A binder at this site had to meet a mixed surface, where exposed aromatic, aliphatic and proline side chains lay beside charged and amide groups across strands, loops and helices. Covering the nonpolar groups risked burying polar ones without a partner. The target was an archaeal dinitrogenase iron-molybdenum cofactor biosynthesis protein, and the binder was a 119-residue nanobody. All structures and binding effects described here were computed, not measured.

Target sequence: MKKIAFPVNDQKGIDGTISGHFGAAKYFFLVDVDEQSRDVKDQSFIDNPPHSLGGCMMPVRLLAENGANMLVVGGIGMRPLMGFRQAGITVMHNSNPDVTIGALVKDLDKLPIIDQSTCGGH

Starting nanobody: EVQLVESGGGVVQPGGSLRLSCAASGSTSRLQTSAWYRQAPGKQRELVALIHGERLTFSADSVKGRFTISRVNAKDTVYLQMNSLRPEDTALYYCYMSFLRGGLRFKYWGQGTLVTVSS

Folding the sequences together gives this model.
């Protein structure tokens, strides 16, 4: 069982698309996926409360507290990326803003992992 | 519909303390996130403190060590304990809550309670 997080600006669920900016998203959509069958076993939303300054690590803490294993983003800065890695959350890249979350779940193994061995972009 | 009722604002001298409270009424829902924001004249609204679920908390650097957010057990009530108040803490303080109902998130704001810190 894996719990996958998607940044979203609406609550359309699997029919929605991810937000282009993970930190400014209004919600995180969490999907529980069976690792072998890729069946969706559960889904829920987490509020991403508005923050204007200095809050870039709050989403890392929120997703870790809610048991997220993976995060799919259109883009992410180095500081939150490092935070997710330290929390054991795998960050994957989606380059197509029009793809639905349902389609992303079905093709999860095709998404590249954003992986850095060192802290490069300080 | 859910309504947030804030209380505890007022006028206090520098170094004093206030305790803000916010209670939700009107609906049975699962409270997920509570927060306090503030807005001083001529400034943008800023997050002051947040509690997610029962125990995950966050505070702005400007108030760390002075302000403490808490939630009373499974109640829909949140508090902000403000100690060592400074004139720069003068602002309208807003309660924010988000609830889970039927799998969806609903976000609510209070009307604000004024805190004035002056000699």
């Amino acid at each position: 069982m894996k719990k996958i997080a998607f940044p979203v600006n609406d609550q359309k669920g699997i029919d929605g698309t991810i937000s282009g900016h993970f930190g400014a998203a209004k919600y995180f959509f969490l999907v529980d996926v069976d690792e072998q069958s890729r069946d969706v076993k559960d889904q829920s939303f987490i509020d991403n409360p508005p923050h204007s300054l200095g809050g870039c690590m709050m989403p890392v803490r929120l997703l870790a507290e809610n048991g997220a294993n993976m995060l799919v983003v259109g883009g992410i800065g180095m500081r939150p990326l490092m935070g997710f890695r330290q929390a054991g959350i795998t960050v994957m890249h989606n380059s197509n803003p029009d793809v639905t979350i349902g389609a992303l779940v079905k093709d999860l193994d095709k998404l590249p992992i954003i992986d850095q061995s060192t802290c490069g972009g300080h | 519909e859910v309504q947030l009722v804030e209380s505890g604002g007022g006028v206090v001298q520098p170094g004093g303390s206030l305790r803000l409270s916010c209670a939700a009424s009107g609906s049975t829902s699962r409270l997920q996130t509570s927060a306090w924001y503030r807005q001083a004249p001529g400034k943008q609204r800023e997050l002051v403190a947040l509690i997610h679920g029962e125990r995950l908390t966050f505070s702005a650097d400007s108030v760390k060590g002075r302000f403490t957010i808490s939630r009373v057990n499974a109640k829909d009530t949140v508090y902000l304990q403000m100690n060592s108040l400074r004139p720069e803490d003068t602002a309208l303080y807003y309660c924010y809550m988000s609830f889970l109902r039927g799998g969806l998130r609903f976000k609510y704001w209070g009307q604000g309670t004024l805190v004035t810190v002056s000699s």

Numbering ran sequentially along each chain, without an antibody scheme. Each variant was built on the current lead, initially the starting design, and compared with it.

After mutation of T to G at position 57, F to E at 58, S to G at 98 and L to P at 104, predicted affinity was far lower. No reliable complex emerged. Binder S98 had hydrogen-bonded to target D47, which glycine's missing side chain ruled out, but no single cause was isolated.

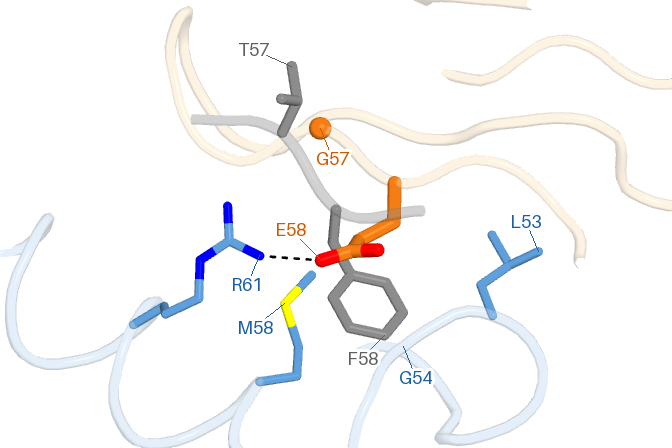
F to E at 58 and T to G at 57 near target M58 and R61, with old side chains gray, new ones orange and target residues blue. The close-ups each come from a single predicted structure, whose polar contacts are dashed; only those that persist from model to model count as bonds in the text.

Following H to Y at position 52 and L to N at 56, the binder was expected to bind far less tightly. Its placement became uncertain. Binder H52 had hydrogen-bonded to target N66, and binder L56 had covered target R61, L62 and E65. Bulkier tyrosine or polar asparagine may have fitted this helix poorly.

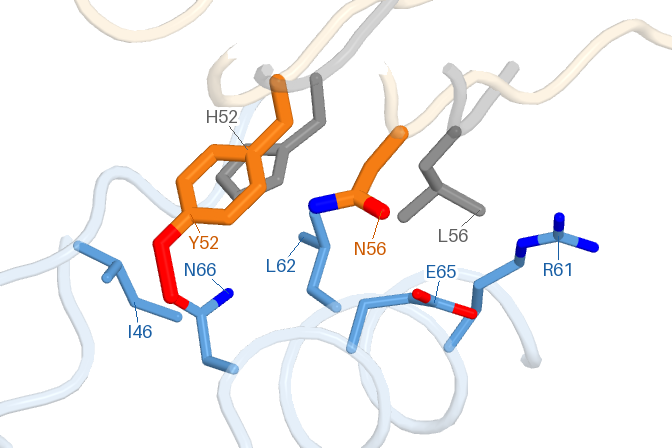
H to Y at 52 and L to N at 56 near target R61, L62, E65 and N66.

According to the prediction, E to P at position 54, T to I at 57, L to Y at 104 and K to M at 107 made the binder better at holding the target. This variant became the current lead. Position 107 lost its salt bridge to target D47, but binder T33 gained a hydrogen bond to that residue, and the backbone of binder R55 gained one to target E65. These may have compensated.

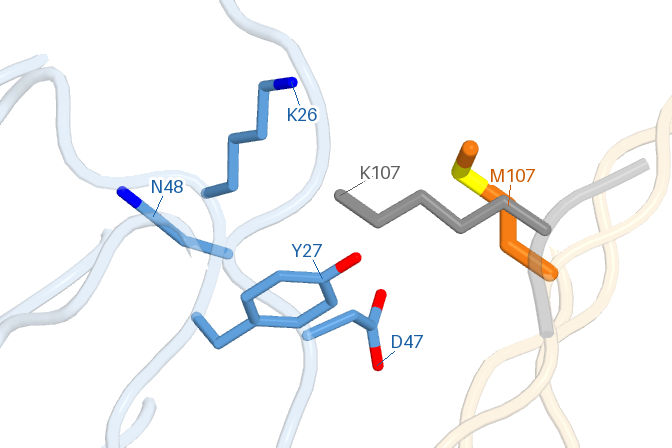
K to M at 107 near target K26, Y27 and D47.

Relative to the current lead, the variant with R to V at position 105 and F to Y at 106 was predicted to bind far better. Both mutations were carried forward. In CDR3, valine kept the backbone hydrogen bond to target Q11 and lay against target F45, I46 and D47, while position 106 stayed off the interface. A compact nonpolar residue plausibly suited this strand better than arginine, although neither mutation was tested alone.

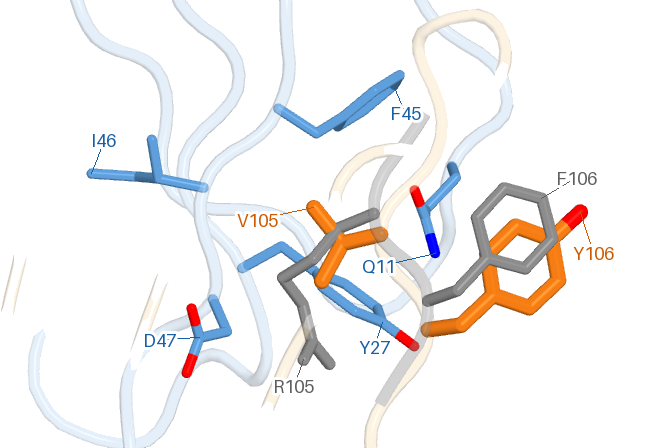
R to V at 105 and F to Y at 106 near target Q11, F45, I46 and D47.

After T to V at position 33, R to M at 55, Y to S at 96 and S to T at 98, computed affinity was lower. The nanobody adopted another pose, touching target H93 and S95. Binder positions 33, 96 and 98 all lost hydrogen bonds to target D47, suggesting that this network had helped fix the orientation.

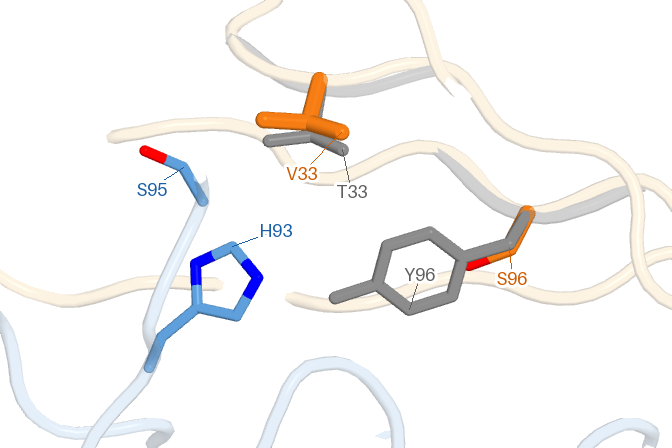
T to V at 33 and Y to S at 96 with target H93 and S95, the old binder overlaid on the new pose.

Following F to T at position 58, the binder was expected to bind about as tightly as before, and the lead stood. This CDR2 position exchanged nonpolar contact with target L53 and M58 for a hydrogen bond to target R61, apparently an even trade.

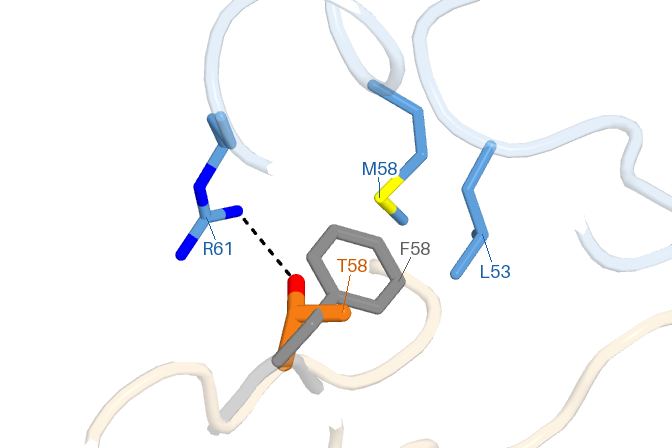
F to T at 58 near target L53, M58 and R61.

In the prediction, L to G at position 100 made the binder better at holding the target, and it was retained. The leucine had only grazed target F45, glycine made no lasting contact, and binder Q32 lost its hydrogen bonds to the target backbone. The contacts did not explain the gain, though glycine may have eased the CDR3 conformation.

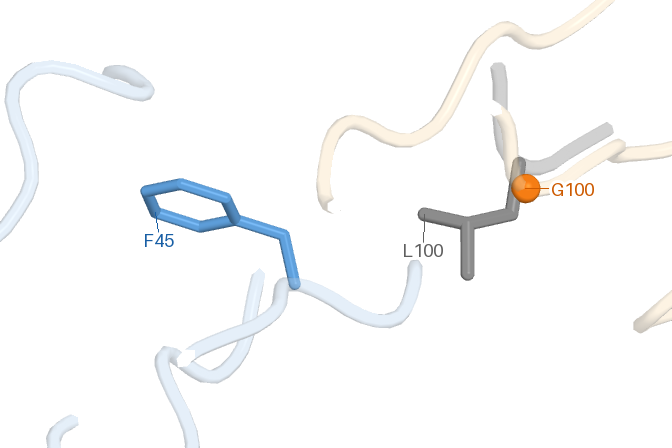
L to G at 100 near target F45.

Relative to the current lead, the variant with P to T at position 54 was computed to bind about the same. It was not kept. Unlike proline, threonine has a backbone NH, and its backbone hydrogen-bonded to target E65, without evident benefit.

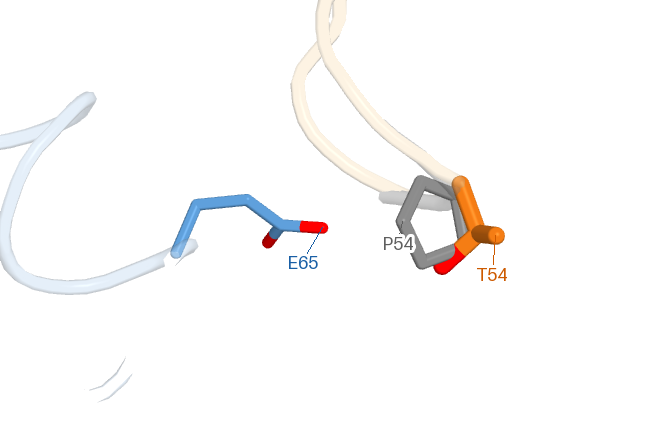
P to T at 54 near target E65.

After G to I at position 53, R to P at 55, Y to W at 96 and V to L at 105, predicted affinity was far lower. Leucine preserved valine's contacts, so the damage more likely lay elsewhere. Proline removed the salt bridge and backbone hydrogen bond to target E65, and tryptophan lost the hydrogen bond to target D47 and the contact with P49 and P50.

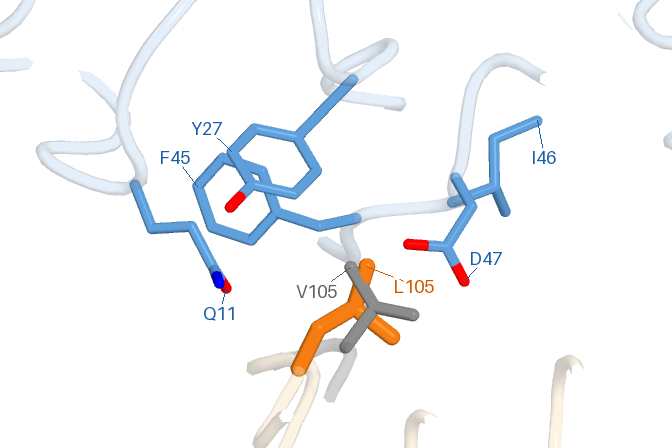
V to L at 105 near target Q11, Y27, F45, I46 and D47.

Following L to I at position 50 and M to E at 107, the binder was expected to bind far less tightly. Binder M107 had by then settled against target Y27 and D47. Glutamate paired with target K26 but approached D47, where repulsion may have outweighed the new salt bridge. Isoleucine still reached target P49, while framework Y37 of the binder lost target P50.

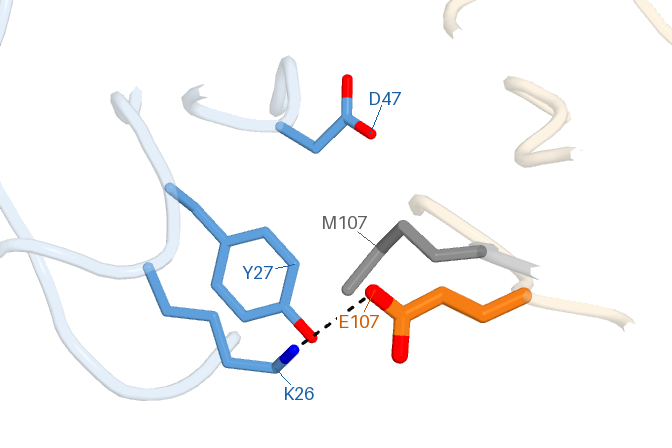
M to E at 107 near target K26, Y27 and D47.

By computation, L to R at position 56 made the binder far worse at holding the target. Arginine formed a salt bridge with target E65 but lost leucine's contact with target R61, and binder R55 lost its hold on E65. The new charge apparently just displaced an existing partner, at the expense of nonpolar cover.

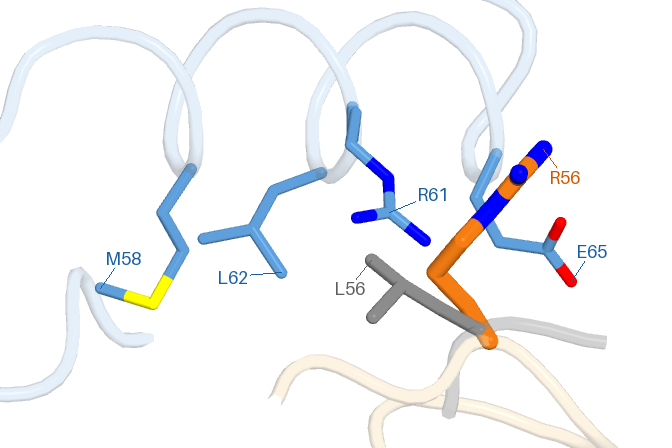
L to R at 56 near target R61, L62 and E65.

Relative to the current lead, the variant with Y to V at position 96 and Y to I at 104 was predicted to bind far worse. The pose changed. One tyrosine had spanned target D47, P49 and P50, and the other target Q11 and F45. The shorter branched residues kept none of these contacts, perhaps for lack of reach.

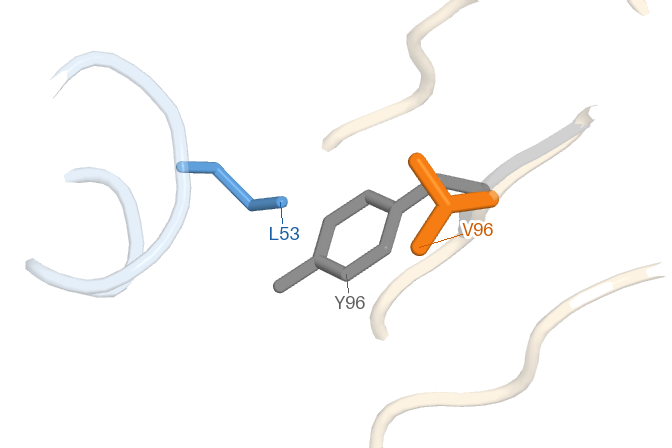
Y to V at 96 with target L53, the old binder overlaid on the new pose.

After F to W at position 58 and Y to F at 96, modelled affinity was lower. Tryptophan still rested on target M58. Phenylalanine remained against target D47 and P50 but lost P49 and could not hydrogen-bond to D47, making the missing hydroxyl a likely, though unproven, cause.

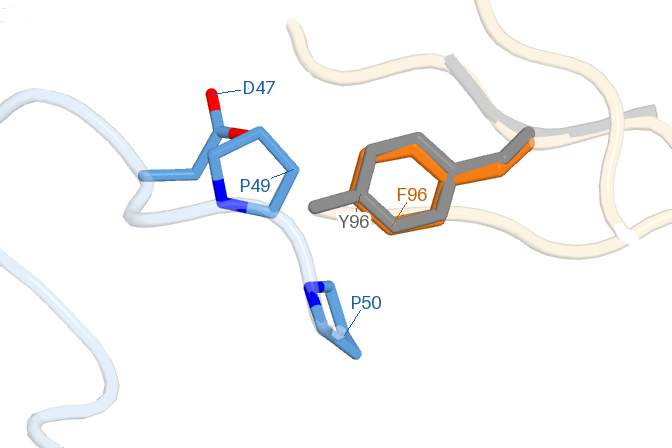
Y to F at 96 near target D47, P49 and P50.

Following G to L at position 53 and Y to N at 104, the binder was expected to bind less tightly. Position 53 stayed marginal to target E65. Asparagine only brushed target Q11 and F45, suggesting that the broad tyrosine ring had supplied useful cover.

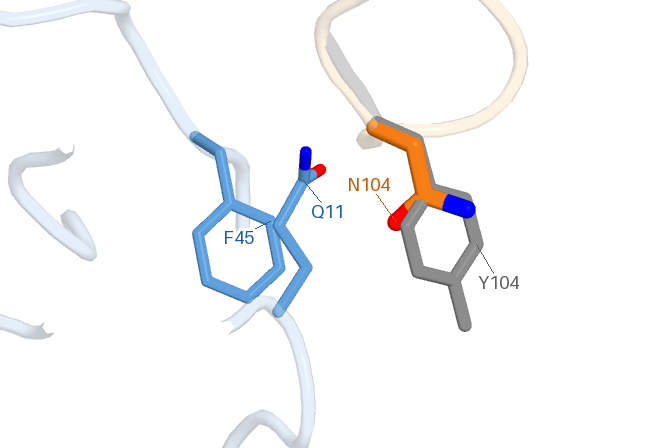
Y to N at 104 near target Q11 and F45.

According to the prediction, H to I at position 52 made the binder worse at holding the target. Isoleucine kept contact with target L62 but could not hydrogen-bond to target N66, and binder R55 loosened from target E65. Histidine seemed to suit this spot by serving both a nonpolar and a polar neighbor.

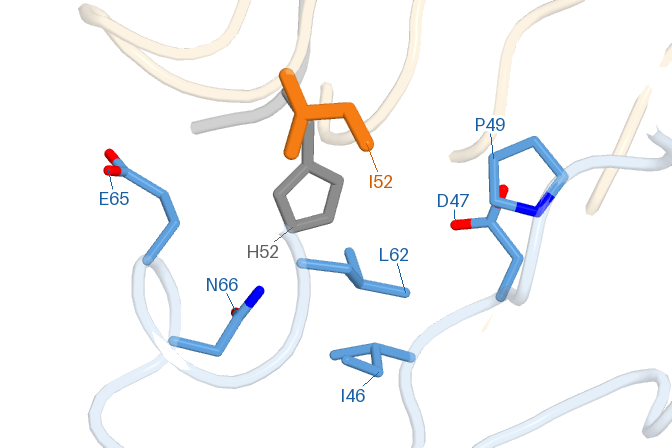
H to I at 52 near target L62, E65 and N66.

Relative to the current lead, the variant with M to F at position 107 was predicted to bind worse. The ring met target Y27 but no longer D47. Flexible methionine may have fitted against both more easily.

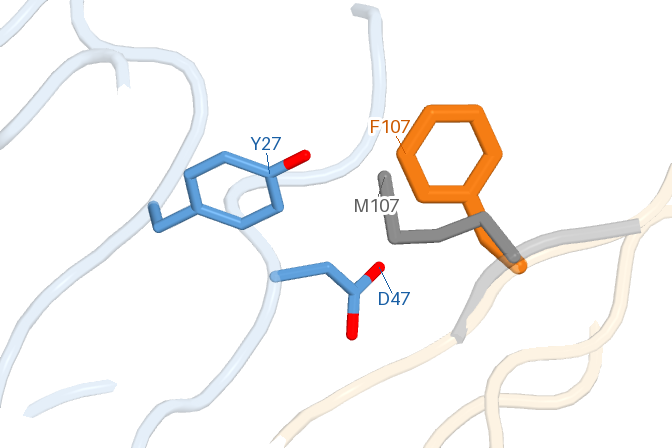
M to F at 107 near target Y27 and D47.

After L to R at position 56 and V to N at 105, predicted affinity was far lower. No dependable pose was found. Asparagine put an amide where valine had covered target Y27, F45 and I46, but the arginine alone had already sufficed for a large predicted loss.

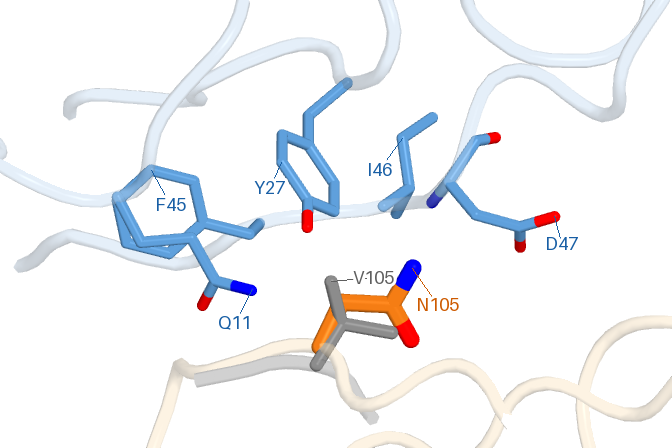
V to N at 105 near target Q11, Y27, F45, I46 and D47.

Following L to V at position 50, I to V at 57, Y to R at 104 and V to M at 105, the binder was expected to bind far less tightly. Position 50 left target P49, and position 57 lost its backbone bond to target R61. Arginine scarcely reached target Q11, and methionine's nonpolar contact shrank to target F45. The losses could not be apportioned.

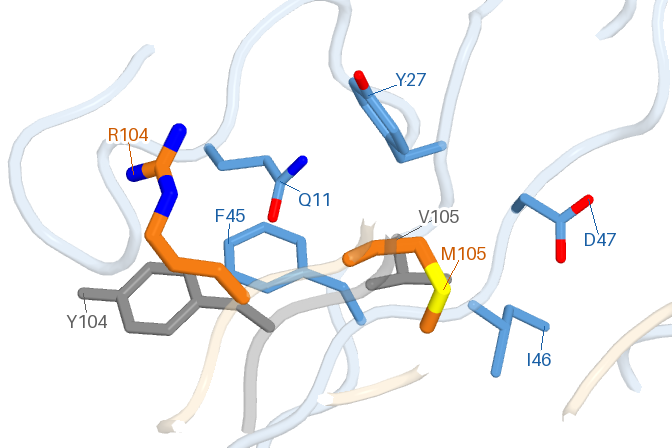
V to M at 105 and Y to R at 104 near target Q11, Y27, F45, I46 and D47.

The best design overall carried P54, I57, G100, Y104, V105, Y106 and M107. It was predicted to bind far better than the starting nanobody, with a confidently modelled interface.

Final nanobody: EVQLVESGGGVVQPGGSLRLSCAASGSTSRLQTSAWYRQAPGKQRELVALIHGPRLIFSADSVKGRFTISRVNAKDTVYLQMNSLRPEDTALYYCYMSFGRGGYVYMYWGQGTLVTVSS

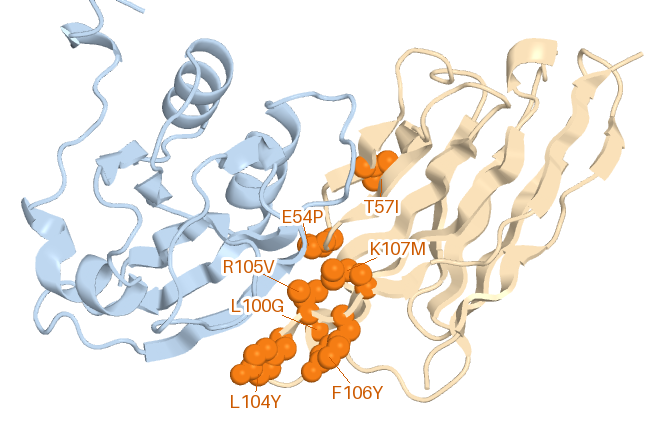
The final complex, with the target pale blue, the binder pale orange and the changed side chains as orange spheres.

The predictions favored neutral hydroxyl donors around target D47, supplied by binder T33, Y96 and S98, with binder Y37, L50, Y96 and W109 covering target P49 and P50. On the patch formed by target Q11, Y27 and F45, they favored an aromatic residue at binder position 104, a compact nonpolar one at 105 and a flexible uncharged one at 107, with glycine nearby at 100. Along the target helix, the preferred arrangement was binder H52 bonded to N66, binder R55 paired with E65 and binder L56 against R61 and E65. Binder positions 54 and 58 each tolerated threonine. The predictions disfavored designs that placed an acid beside target D47, stripped away its hydrogen-bond partners, replaced binder Y96 or Y104, or traded nonpolar contact at binder position 56 for a competing salt bridge.